Designing a minibinder against a peptidyl-prolyl cis-trans isomerase

An arginine stands beside a pocket lined with phenylalanines on the target, a peptidyl-prolyl cis-trans isomerase, placing a positive charge next to an oily surface. All structures and outcomes here are computed, and none has been tested in the laboratory.

Target sequence: MTSAILNTNMGNITIEFFDEQAPNTVANFIKLAKADFYNGVKFHRVIKGFMVQGGDPLTKDDAKINLWGTGGPGYSFADEIHKDNKNDIGTIAMANSGPNTNGSQFFINTASNNFLDGKHTVFGKVVSGMEVITKIENTPTGTSDRPLTPVVIESITFK

Starting binder, 63 residues: MRRYDITPEEFEERVRRAREEYERAGESEINVFAFARRLWRRYGRGITYEQFSDIARRVIAEQ

Backbone model:
Amino acid sequence: MTSAILNTNMGNITIEFFDEQAPNTVANFIKLAKADFYNGVKFHRVIKGFMVQGGDPLTKDDAKINLWGTGGPGYSFADEIHKDNKNDIGTIAMANSGPNTNGSQFFINTASNNFLDGKHTVFGKVVSGMEVITKIENTPTGTSDRPLTPVVIESITFK
Amino acid sequence: MRRYDITPEEFEERVRRAREEYERAGESEINVFAFARRLWRRYGRGITYEQFSDIARRVIAEQ
Repeated sequence: MTSAILNTNMGNITIEFFDEQAPNTVANFIKLAKADFYNGVKFHRVIKGFMVQGGDPLTKDDAKINLWGTGGPGYSFADEIHKDNKNDIGTIAMANSGPNTNGSQFFINTASNNFLDGKHTVFGKVVSGMEVITKIENTPTGTSDRPLTPVVIESITFK
Repeated sequence: MRRYDITPEEFEERVRRAREEYERAGESEINVFAFARRLWRRYGRGITYEQFSDIARRVIAEQ
């Protein structure tokens, strides 16, 4: 069972991965994290009562704000929708633009969003720092649901 | 803010139309829910959060 800590400017979030259920998705996230891909990436889309979304490398560059939400790692990979694939509160799942378009963007569910279960691979759960997620969820937002004060993943560390 | 408030029935119909449009465009259900929340915030003063959330989730699940 692999775990990681998302060290953010609003506090730390510990994720426990579903290595067995979503092995390729978990492997992709870990690979990107260990390559410092997510360092400086923002939670660029926050919808209170629903989810908080991040993982777009374009969000490291404020000059590209009009493109935030369109970025990824330069490749796509297949969905891993498993029998226990539930977008319950506190789970982390892959954002996408249709079937088998997983890249680097992900979201953390702040409500039970089970209408997503057939289409968004759930690859882990928050085991510590849910209060940080709640703080992020409640941050004031503006255009395109963007936090008015940036919420930044400063680093990802592994246990 | 617009003074006109929509009924729950009208809200449901608008969300359903958006779901159909987003399906044709290949958009995720996340974007349908986000649309529903924006519509609710702008025009849904007489609709509780629970009503908006239940309607949106049900409309999306109808597929």

The binder's second helix places I30 in the pocket, F33 against target F50 and F115, and N31 by that arginine, target R45. Its third helix adds R57 and I60 against target F115. Each candidate makes one or two swaps in the incumbent, the best binder so far.

Candidate 1. In terms of binding the target, A34E is predicted to make the binder far inferior to the incumbent. A34, on the second helix, only grazes target R45 and I47, and with glutamate no reliable complex emerges. Despite the nearby arginine, the space is probably too tight for a longer, charged side chain.

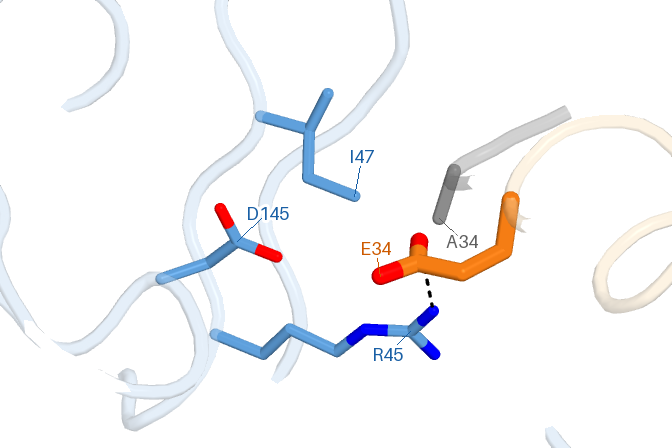
A34E near target R45, I47 and D145, with the old side chain gray, the new one orange and target residues blue. The close-ups each come from a single predicted structure, whose polar contacts are dashed; the text goes by what most predictions agree on, which may be fewer bonds.

Candidate 2. Under N31D+R37Y, predicted affinity goes up. D31 turns a hydrogen bond with target R45 into a salt bridge. Y37 keeps the arginine's packing on target I47 but gives up its hydrogen bond to the target K48 backbone, which binder Y49 now reaches. Binder R38 gains a salt bridge to target D145, while binder S28 loses its bond to target H120. Charge pairing plausibly helps, though neither swap can be credited alone. Both carry forward.

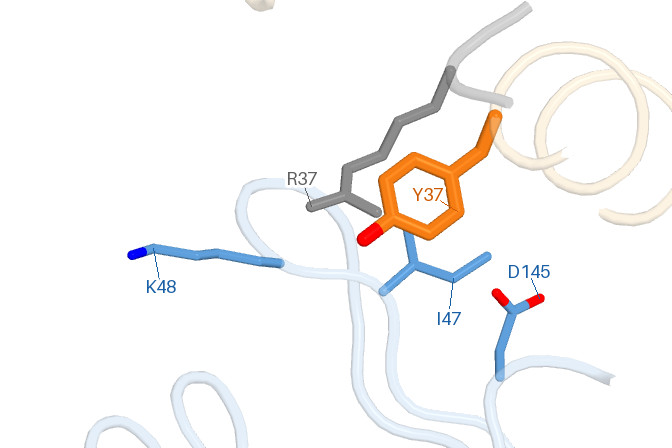
R37Y with target I47, K48 and D145.

Candidate 3. Variant G26L shows a large loss in computed affinity. G26, in the loop before the second helix, lies lightly against target S97 and G98, and the leucine version finds no dependable pose. The loop may need backbone angles that glycine adopts most easily.

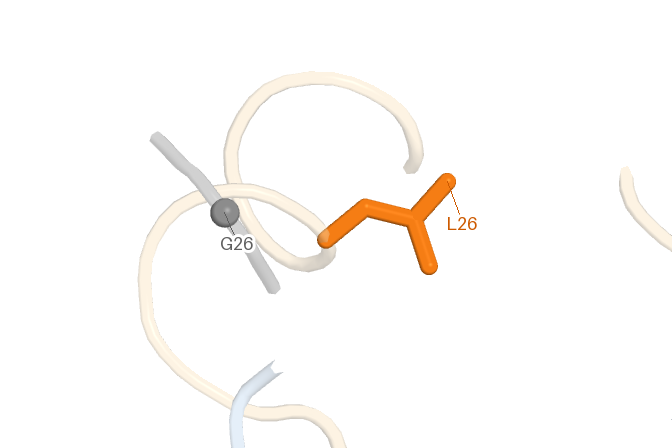
G26L laid onto the earlier design's pose, with no target residue close enough to draw.

Candidate 4. F33M+R41A is expected to leave the binder far inferior to the incumbent. The pair removes a ring resting on target F50 and F115 and, later in the same helix, a salt bridge to target D145. The binder's placement becomes uncertain, and either loss could be responsible.

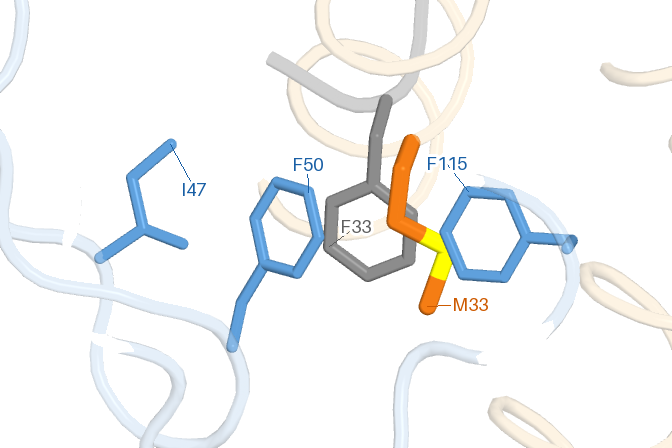
F33M with target I47, F50 and F115.

Candidate 5. Under R41Y, modelled affinity goes down sharply. Tyrosine cannot reproduce the arginine's salt bridge to target D145, and no convincing complex forms. The missing charge, the bulky ring or both may be at fault.

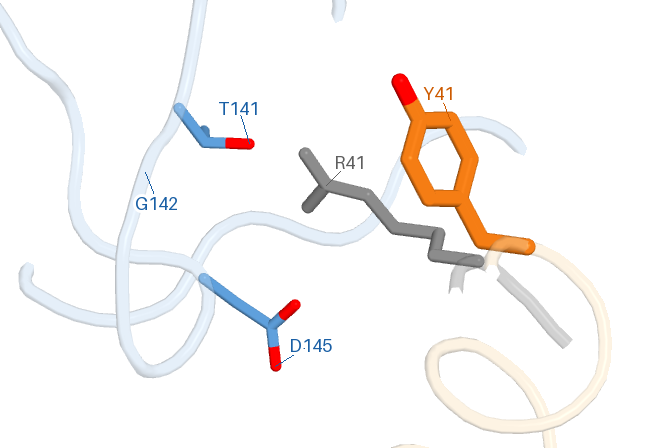
R41Y with target T141, G142 and D145.

Candidate 6. Variant I30S brings a large predicted loss in affinity. I30 nestles among target F50, F107, L116 and H120, whereas the serine version has no settled pose. A small polar side chain likely leaves this oily pocket unfilled.

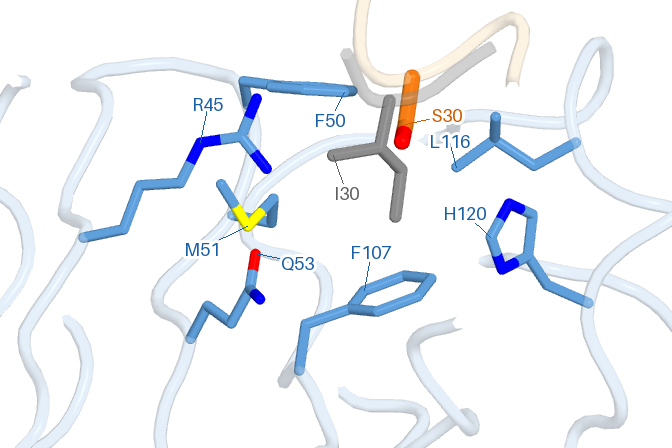
I30S with target R45, F50, M51, Q53, F107, L116 and H120.

Candidate 7. For predicted binding, I30M puts the binder on par with the incumbent. Methionine keeps the isoleucine's pocket contacts and adds target M51, while binder S28 regains its hydrogen bond to target H120. The pocket seems to accept another sizeable hydrophobic residue without rewarding the extra reach. I30 stays.

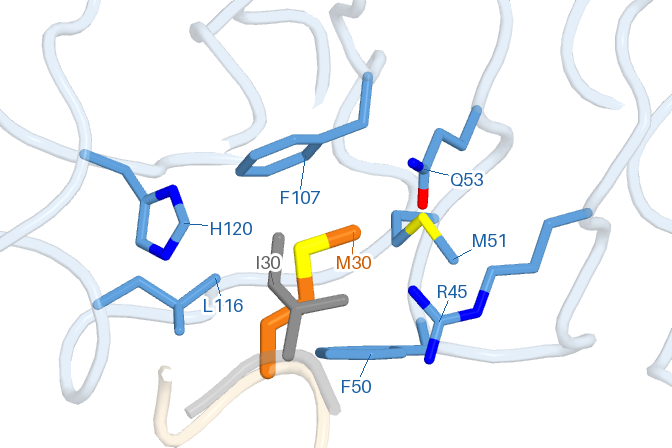
I30M with target R45, F50, M51, Q53, F107, L116 and H120.

Candidate 8. Under F33E, computed affinity falls steeply. The ring that lay against target F50 and F115 is gone, and the complex is no longer predicted with confidence. Burying a carboxylate against phenylalanines is probably too costly.

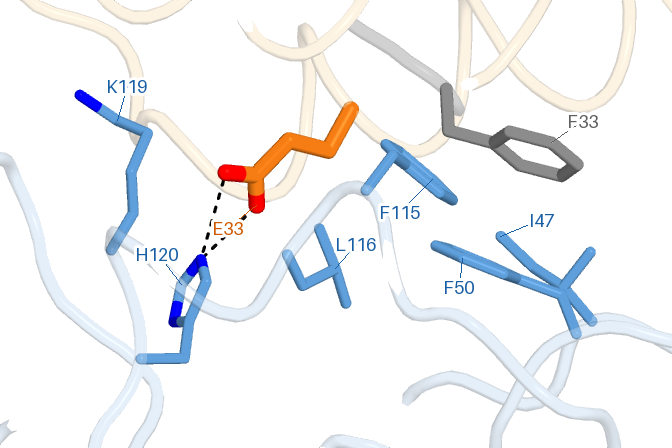
F33E with target I47, F50, F115, L116, K119 and H120.

Candidate 9. Variant E27K registers a gain in predicted affinity. Neither side chain at this loop position touches the target consistently, although binder A34 now packs against target R45. The contacts do not explain how the charge reversal helps. K27 joins the incumbent.

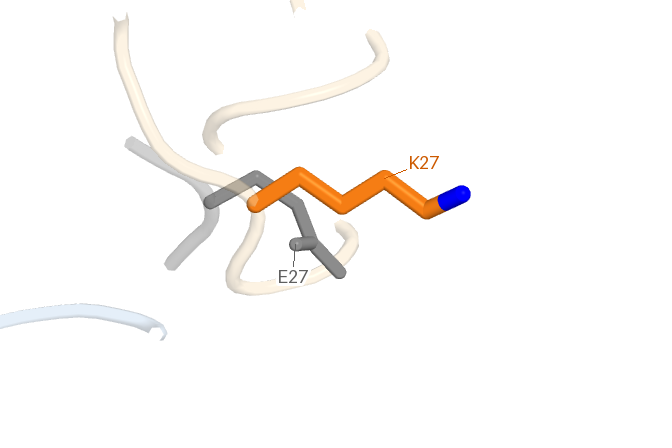
E27K, with no target residue near enough to draw.

Candidate 10. D31V+R41N is predicted to make the binder inferior to the incumbent. Valine only brushes target R45, where aspartate formed a salt bridge, and binder A34 loses its packing there too. R41, by now just skimming target T141, becomes an asparagine with no lasting contact. The broken salt bridge is the likelier cause, but the swaps are not separated.

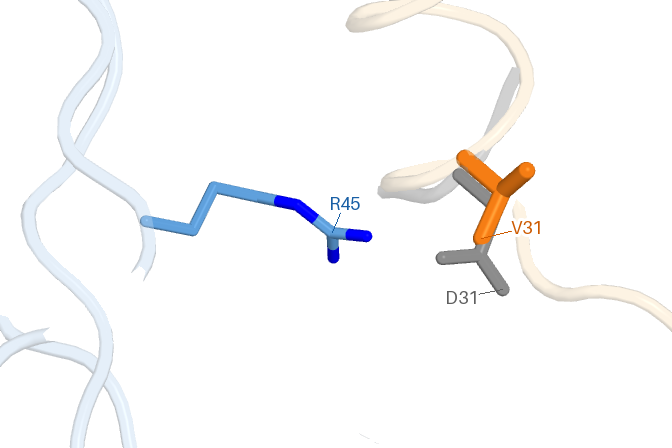
D31V with target R45.

Candidate 11. Under R57N, expected affinity drops a long way. From the third helix, R57 hydrogen-bonds to target N113 and the backbone of target G49 and S112, while lying against target F115. With asparagine, no trustworthy pose remains, presumably because it is too short to span these partners.

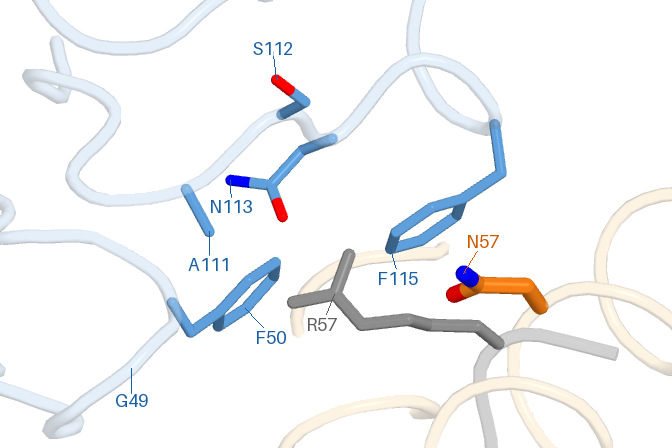
R57N with target G49, F50, A111, S112, N113 and F115.

Candidate 12. Variant F33Y yields a gain in modelled affinity. Tyrosine retains the packing on target F50 and F115 but lets go of target I47, and binder A34 eases off target R45. Keeping a ring apparently suits this aromatic patch, though no new contact accounts for the gain. Y33 carries forward.

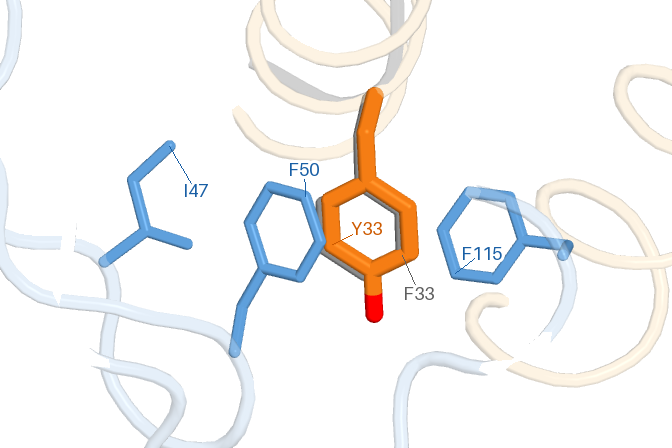
F33Y with target I47, F50 and F115.

Candidate 13. A34P+I60V leaves the binder far inferior to the incumbent in predicted binding. A34 sits lightly by target R45, I47 and D145, and I60 packs on target F115; the variant has no well-defined pose. Proline may distort the second helix and valine may fall short of target F115, but their effects cannot be told apart.

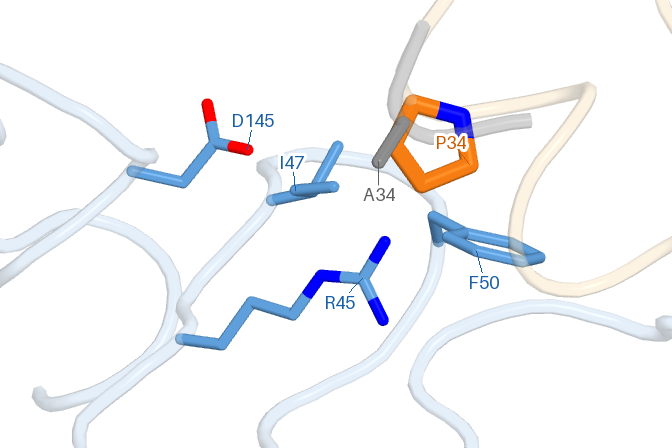
A34P with target R45, I47, F50 and D145.

Candidate 14. Under Y37H, predicted affinity holds steady. Histidine rests on target I47 as tyrosine does, although binder R38 loses its salt bridge to target D145. A smaller ring seems sufficient here, but the incumbent keeps Y37.

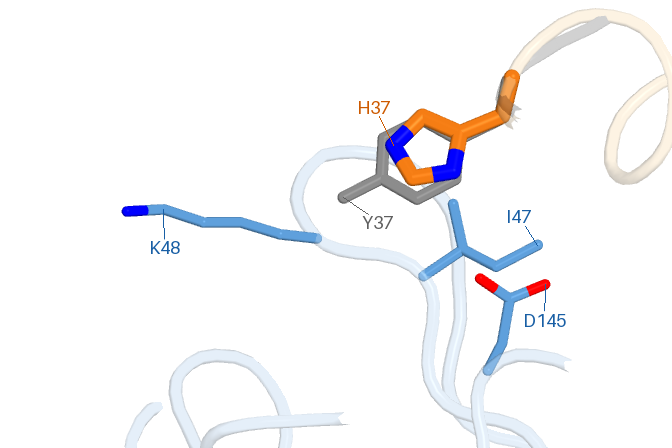
Y37H with target I47, K48 and D145.

Candidate 15. Variant E29A gives a gain in computed affinity. At the start of the second helix, E29 packs on target L116 and K119 and forms a salt bridge with the latter; alanine keeps only the lysine packing. Binder S28 now packs on target N96, and binder I30 trades target M51 for target A95 and H120. The smaller side chain may let this end settle more snugly, outweighing the lost charge pair. A29 is kept.

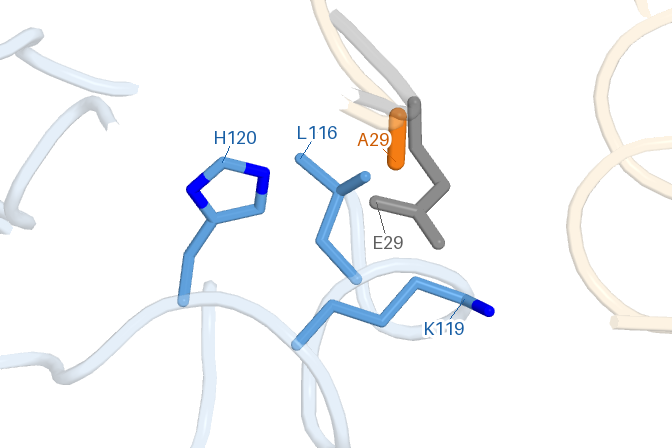
E29A with target L116, K119 and H120.

Candidate 16. Y37Q is predicted to make the binder inferior to the incumbent. Glutamine merely skims target I47, K48 and D145, whereas tyrosine packs on target I47. Binder S28 loses its packing and hydrogen bond with target N96, and binder I30 shifts from target A95 back to target M51. A flat ring probably steadies the helix better than this flexible amide.

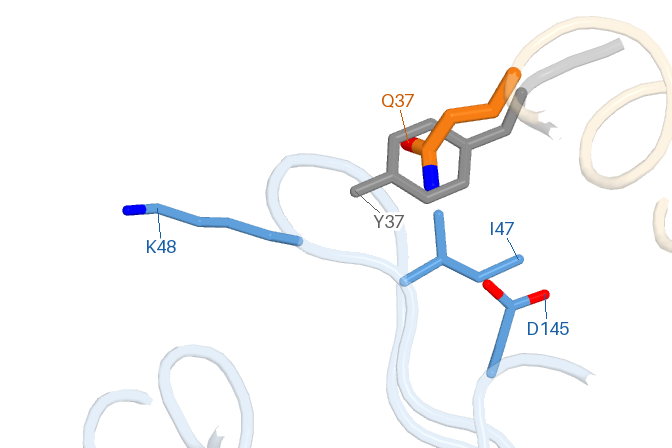
Y37Q with target I47, K48 and D145.

The best design overall is candidate 15, carrying E27K+E29A+N31D+F33Y+Y37 in which position 37 derives from R37Y. It has a confidently modelled interface and is predicted to bind far better than the starting design.

Final sequence: MRRYDITPEEFEERVRRAREEYERAGKSAIDVYAFAYRLWRRYGRGITYEQFSDIARRVIAEQ

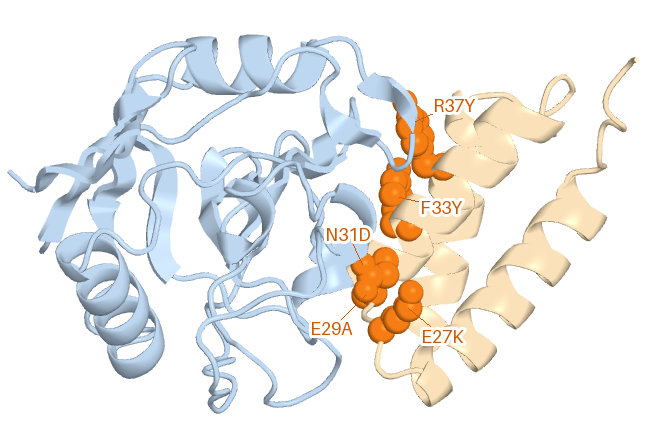
The final complex, with the target pale blue, the binder pale orange and side chains that differ from the start as orange spheres.

The predictions favor a binder with a hydrophobic core of contacts. Binder position 30 needs isoleucine or methionine in the pocket of target F50, F107, L116 and H120. Position 33 needs an aromatic ring, preferably tyrosine, against target F50 and F115, and position 37 does well with tyrosine or histidine on target I47. Around these, the models favor R57 reaching target S112, N113 and F115, and probably aspartate at 31 facing target R45. Alanine at 29 and lysine at 27 help, seemingly indirectly, and G26 and A34 are best left small.

The same predictions warn against serine at 30, glutamate at 33 or 34, leucine at 26, glutamine at 37, tyrosine at 41 and a short side chain at 57. Proline at 34 and valine at 60 are suspect, though seen only together.